Client: My target is a cyanobacterial nitrate reductase, possibly just one domain of it: MNLFSQSRPKPNLAALQQIKTWVYDLLKLDPDIGISVSQLQCKEPDCPPIETVITILSQPAQQYKIHKALDDVEQVDLIRLFQTE

The starting nanobody is: QLQLVESGGGLVQAGGSMRLSCAASGTGIILGFGWHRQAPGKQRELVARIVANLIRYDDSVKGRFTISRDNTKNTVYLQMNSLKVEDTAVYYCAALWVDAESLSIQPPYWGQGTQVTVSS

How does it sit?

Consultant: Every structure and outcome here comes from prediction rather than experiment. Numbering is sequential along each chain, not an antibody scheme.

In the binder's CDR1, I29 rests against target I79 and Q83, and L31 against target L26 and F82. In CDR2, R49 hydrogen-bonds to the backbone of target K28, V51 meets target L27, and L54 meets target L27 and I56. CDR3 lays L96, V98, L103 and I105 across target D25, L26, K28, V76 and I79. Much of this surface is helical and hydrophobic.

Client: Would you expect the binder edits R49Y, N53S and V98H to loosen its hold?

Consultant: R49 bonds to target K28, N53 grazes target Q62 and Y64, and V98 touches target I79. Yes, the predicted hold loosens greatly. No reliable pose emerges, so the contacts cannot say which edit is responsible.

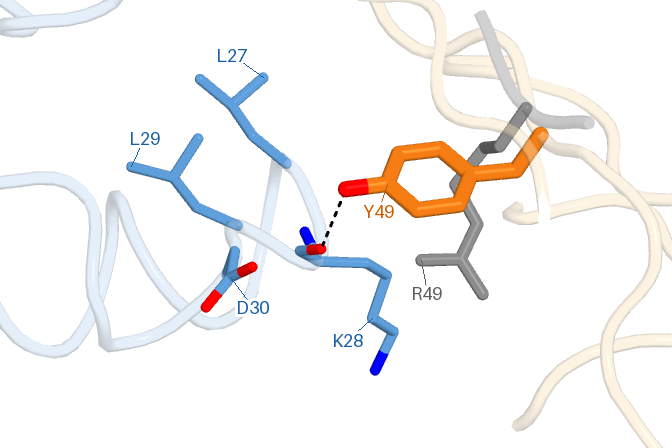
R49Y beside target L27, K28, L29 and D30, with the old side chain gray, the new orange and the target blue. Here and below, any dashes link polar atoms that lie close in one sampled model; the text counts only contacts that most of the models share.

Client: Where does the variant with I30K and R49Q land relative to the working design?

Consultant: I30 skims target Q83 and T84, while R49 bonds to target K28. It is predicted on par, so the start remains the working design. Q49 loses that bond, but K30's backbone bonds to target T84, perhaps compensating.

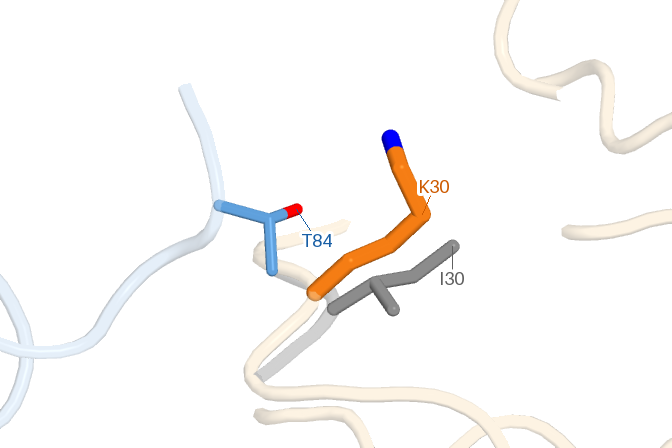
I30K beside target T84.

Client: Would I29R with L96W be a gain or a loss?

Consultant: I29 lies against target I79 and Q83, and L96 against target K28. A predicted loss, with no dependable pose. Charge beside a hydrophobic patch or tryptophan's bulk could each be the cause.

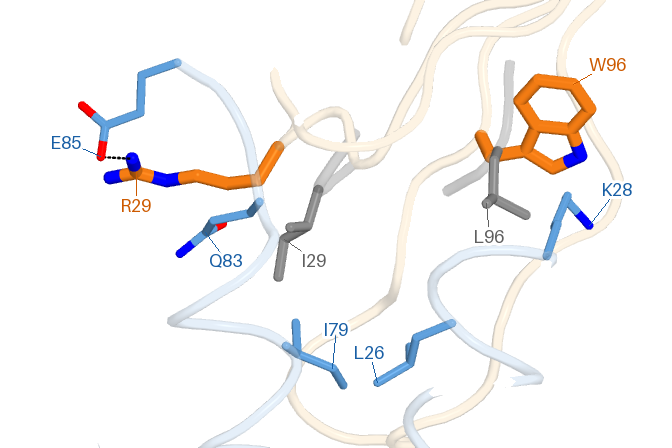
I29R and L96W with target L26, K28, I79, Q83 and E85.

Client: How do R49Y and N53Y change affinity?

Consultant: R49 holds the backbone of target K28, and N53 brushes target Q62 and Y64. They probably lower it, as modelled. The placement is uncertain, though tyrosine may be unable to copy arginine's flexible reach.

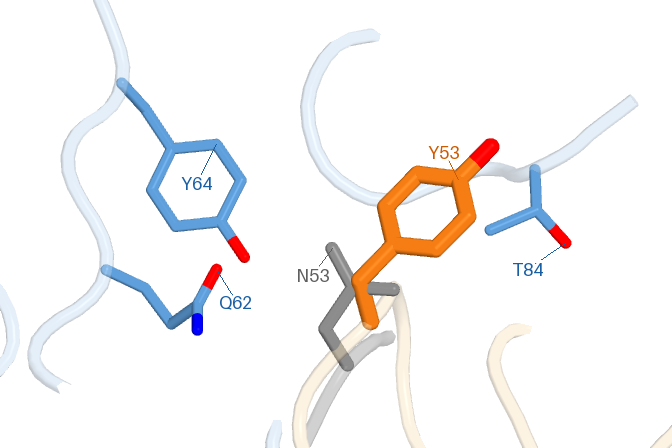
N53Y near target Q62, Y64 and T84.

Client: Describe the change in predicted affinity from L31I and L54Q.

Consultant: L31 contacts target L26 and F82, and L54 target L27 and I56. Predicted affinity falls, and no pose is convincing. Isoleucine branches closer to the backbone and glutamine is polar, so either might disturb a hydrophobic fit.

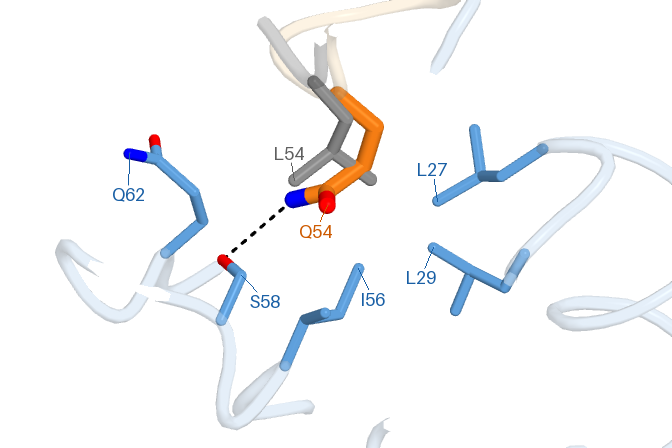
L54Q among target L27, L29, I56, S58 and Q62.

Client: Is binding worse or better with I29N and L31Y?

Consultant: Together, I29 and L31 cover target L26, I79, F82 and Q83. Far worse, by prediction. Without a trustworthy pose, I can only infer that this patch tolerates added polarity or bulk poorly.

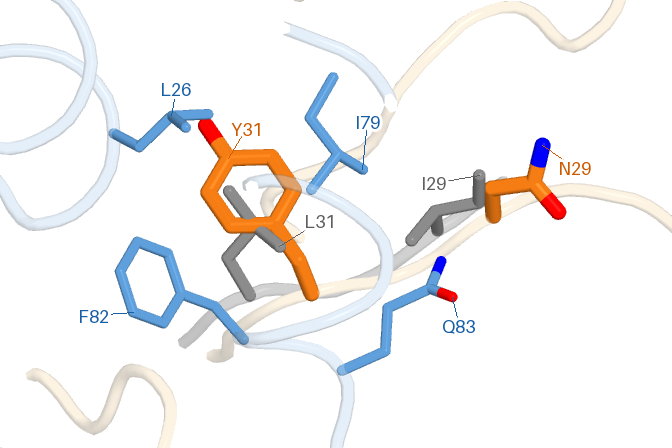
L31Y and I29N with target L26, I79, F82 and Q83.

Client: Would you expect A52F and L103V to loosen the hold?

Consultant: A52 lightly touches target L27, Y64 and F82, while L103 leans on target V76. Yes, the computed hold loosens sharply, leaving no clear pose. Phenylalanine may crowd its site, or valine may fall short of the helix.

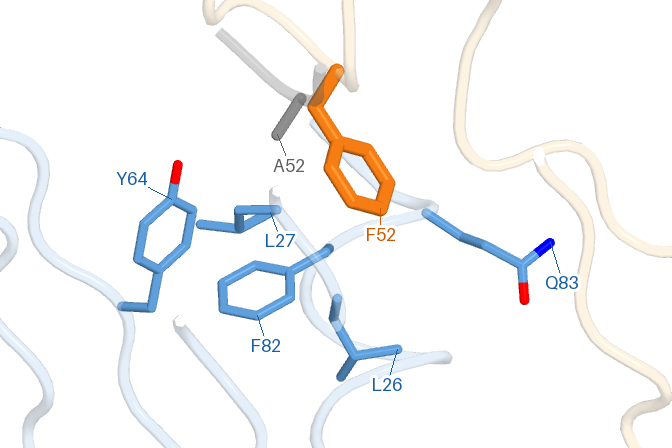
A52F among target L26, L27, Y64, F82 and Q83.

Client: Where does the variant with I29L, N53L and I105V land?

Consultant: I29 meets target I79 and Q83, N53 grazes target Q62 and Y64, and I105 meets target D25 and L26. On par in the predictions, so it is not kept. Binder L29 and V105 preserve their contacts, and L53 settles against target Q62, Y64 and E85. The added contacts bring no evident advantage.

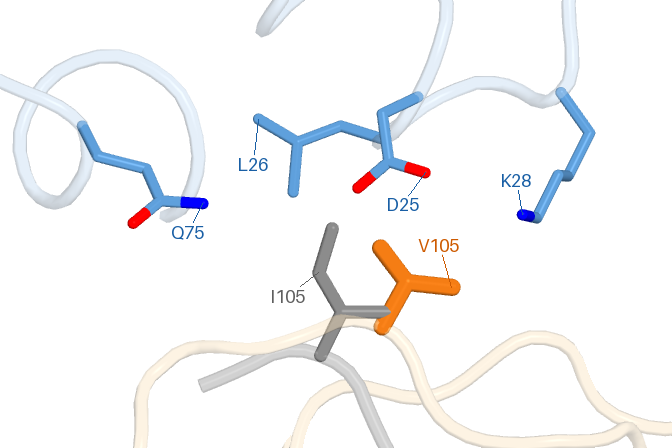
I105V near target D25, L26, K28 and Q75.

Client: Would V51I with I105V be a gain or a loss?

Consultant: V51 touches target L27, and I105 target D25 and L26. A predicted gain, and both edits enter the working design. I51 also reaches target K28, V105 keeps its partners, and binder L103 trades contact with target V76 for a backbone bond to target Q75. The loops may seat better, but neither edit can take sole credit.

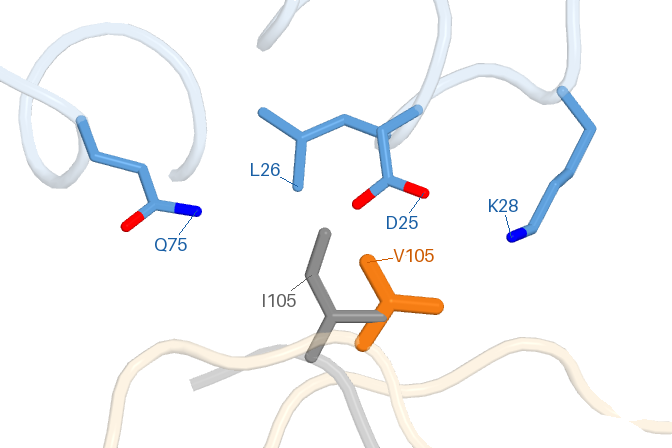
I105V with target D25, L26, K28 and Q75.

Client: How do I51W, A52V and L96F change affinity?

Consultant: I51 now touches target L27 and K28, A52 target F82, and L96 target K28. They are expected to lower it greatly. W51 bonds to the backbone of target L26 and V52 adds target Y64, but F96 finds no steady partner and binder L54 leaves target L27 and L29. The large rings may displace their neighbours.

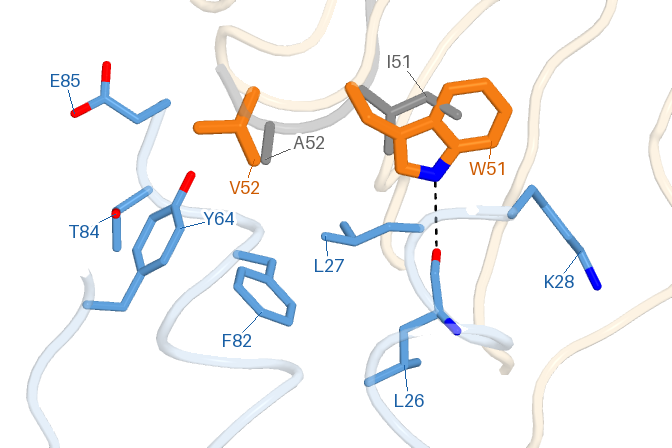
I51W and A52V with target L26, L27, K28, Y64 and F82.

Client: Describe the change in predicted affinity from I30T and R49I.

Consultant: I30 skims target Q83, and R49 bonds to target K28. Predicted affinity falls. T30 gains a backbone bond to target T84, but isoleucine's side chain cannot replace arginine's hydrogen bond, a plausible cost.

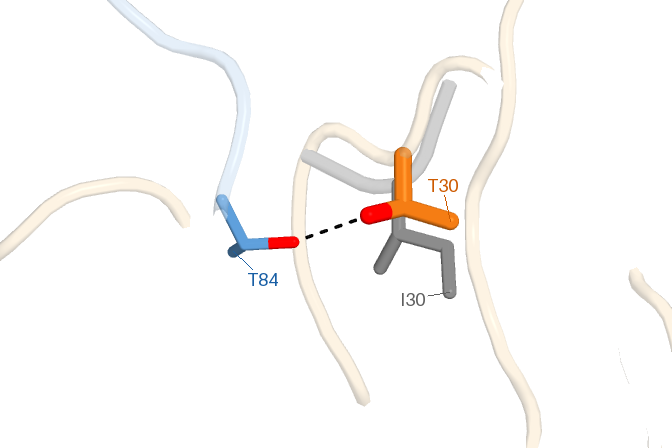
I30T beside target T84.

Client: Is binding worse or better with I30R and A52V?

Consultant: I30 brushes target Q83, and A52 rests on target F82. Neither; predicted binding is about unchanged, and the working design stays. R30's backbone bonds to target T84 and V52 adds target Y64, perhaps offset by contacts lost with target L29 and E85.

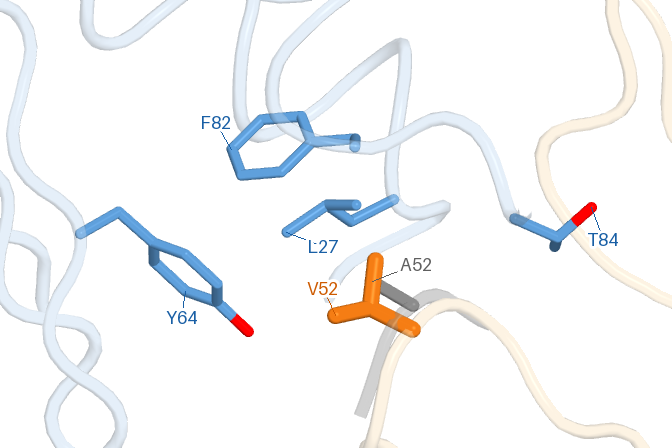
A52V among target L27, Y64, F82 and T84.

Client: Would you expect I51V, N53G and S104K to loosen the hold?

Consultant: I51 contacts target L27 and K28, N53 grazes target Q62 and Y64, and S104 has no steady partner. No, the predicted hold tightens, and all three carry forward. V51 retains target L27, G53 makes little contact, and K104 stays free. However, binder A52 now nestles against target L27 and bonds through its backbone to target Y64, while R49 gains a bond to target L27's backbone. Glycine's flexibility may let CDR2 settle, though its effect is not isolated.

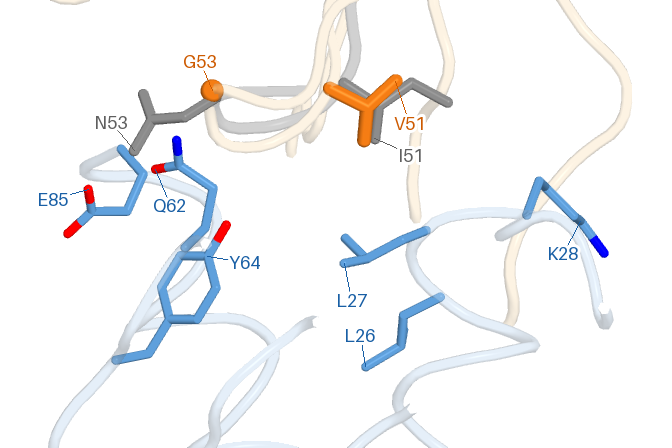
I51V and N53G with target L26, L27, K28, Q62, Y64 and E85.

Client: Where does the variant with L96T and V105P land?

Consultant: L96 touches target L27 and K28, and V105 target D25, L26 and K28. It is predicted above the working design and replaces it. T96 makes only glancing contact, P105 keeps target D25 and L26, and binder Q106 gains a backbone bond to target K28, although L103 loses its bond to target Q75. Proline may steady CDR3, or the smaller threonine may make room.

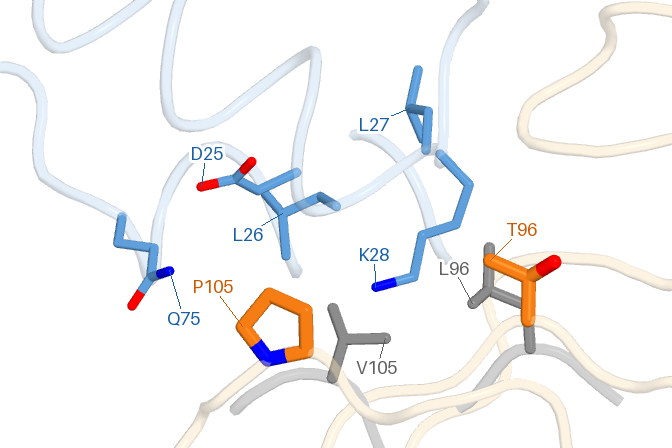
V105P and L96T with target D25, L26, L27, K28 and Q75.

Client: Would L103V with Q106W be a gain or a loss?

Consultant: L103 now spans target V76 and I79, and Q106 has that backbone bond to target K28. A large predicted loss, without a credible pose. Valine's shorter reach is again a suspect, as is tryptophan's bulk.

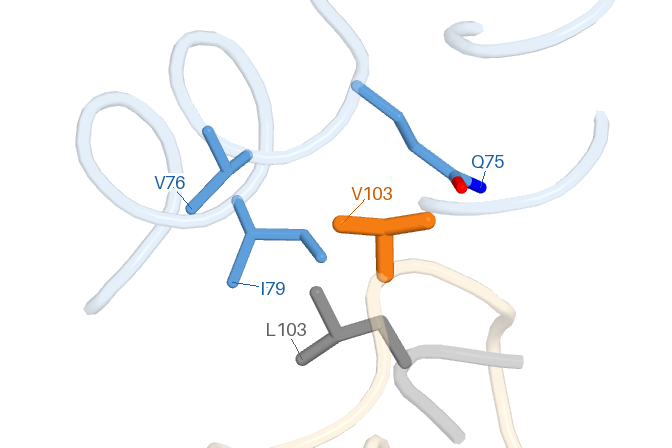
L103V near target Q75, V76 and I79.

Client: How do T96Y and L103G change affinity?

Consultant: T96 skims target L26, L27 and K28, while L103 covers target V76 and I79. They lower computed affinity steeply. Y96 reaches target K28, but G103 scarcely meets target I79, and CDR2 loses its bonds to target L27 and Y64. Removing leucine probably costs hydrophobic contact, and tyrosine may shift the binder.

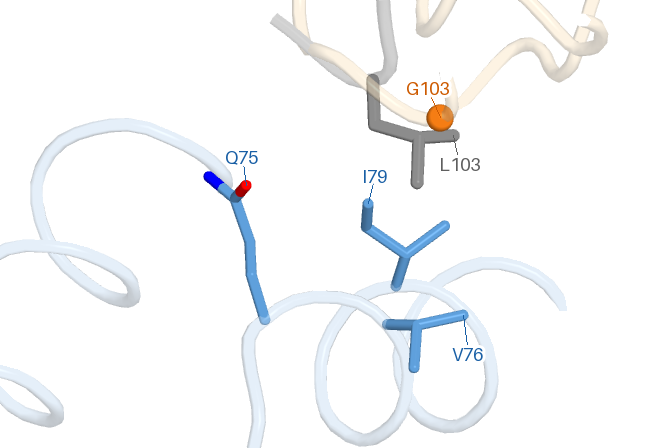
L103G near target Q75, V76 and I79.

Client: Describe the change in predicted affinity from I29F and L103Y.

Consultant: I29 sits on target I79 and Q83, and L103 on target V76 and I79. Predicted affinity falls. Both rings keep the same partners, so the contacts do not explain the drop.

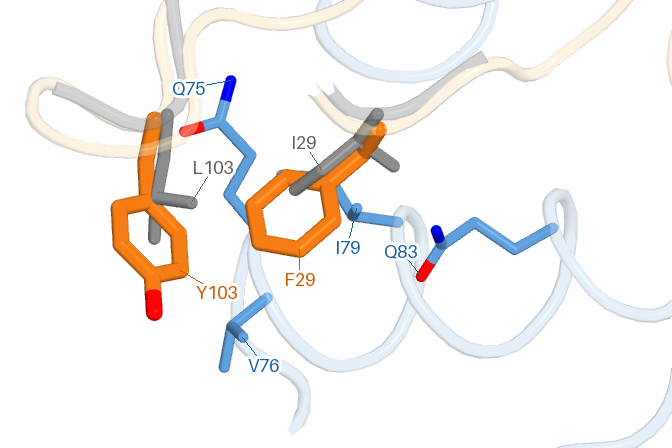
L103Y and I29F with target Q75, V76, I79 and Q83.

Client: Is binding worse or better with R49Y and V98T?

Consultant: R49 bonds to the backbone of target L27, and V98 grazes target L26 and I79. Much worse, as modelled. T98 rests against target I79, but Y49 loses the bond and only brushes target L29, D30 and I33. Every variant with R49Y fares poorly, which implicates it, though it never appears alone.

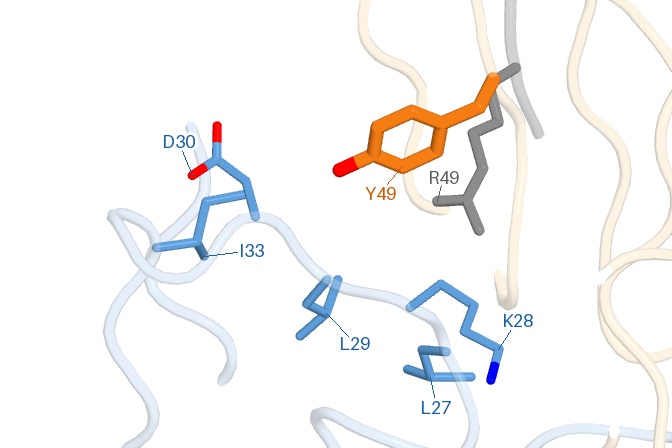
R49Y beside target L27, K28, L29, D30 and I33.

Client: Would you expect E101S and L103E to loosen the hold?

Consultant: E101 has no steady partner, while L103 covers target V76 and I79. Yes, the predicted hold loosens greatly. S101 remains free. E103 keeps target V76 and forms a salt bridge with target R80, yet both it and binder I29 lose target I79, and R49 loses its bond to target L27. An ion pair seems a poor exchange for that hydrophobic fit.

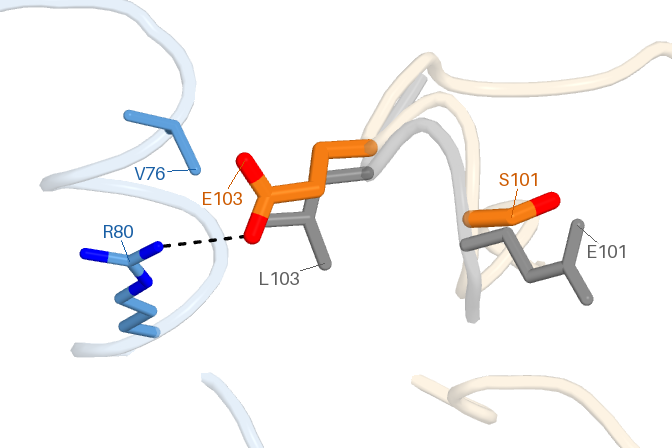
L103E and E101S with target V76 and R80, the old binder laid onto the new pose.

Client: Which design comes out best overall?

Consultant: The one carrying N53G, L96T, S104K and I105P relative to the start, with position 51 back at valine. It is predicted to be far better than the start, with a confidently modelled interface: QLQLVESGGGLVQAGGSMRLSCAASGTGIILGFGWHRQAPGKQRELVARIVAGLIRYDDSVKGRFTISRDNTKNTVYLQMNSLKVEDTAVYYCAATWVDAESLKPQPPYWGQGTQVTVSS

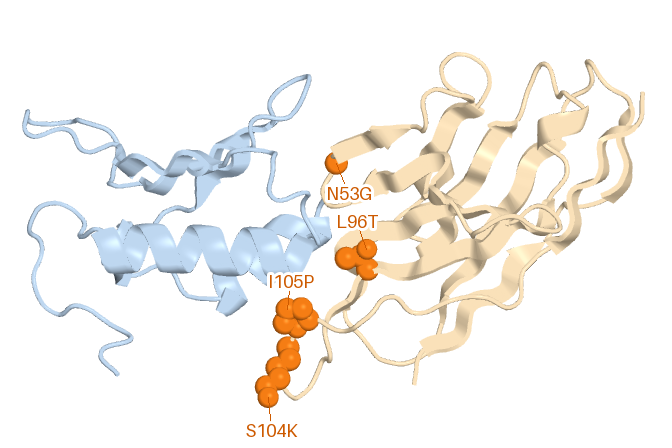
The final complex, target pale blue and binder pale orange, with side chains that differ from the start as orange spheres.

Client: What does this target want from a binder?

Consultant: The predictions favor medium-sized aliphatic side chains on its hydrophobic surface: binder I29 and L103 around target I79 and V76, L31 on target L26 and F82, V51 on target L27, and L54 on target I56.

They also favor compact residues, binder A52, G53, T96 and P105, which may help the backbones of A52 and Q106 bond to target Y64 and K28. At binder position 49 they favor arginine reaching the target backbone, although glutamine is tolerated alongside I30K.

They disfavor aromatic rings at binder positions 29, 31, 49, 51, 52 and 96, polar replacements at 29 and 54, and shortening, enlarging or charging L103. Because the edits come in groups, these preferences are inferences, firmest where several variants agree, as at 49, 96 and 103.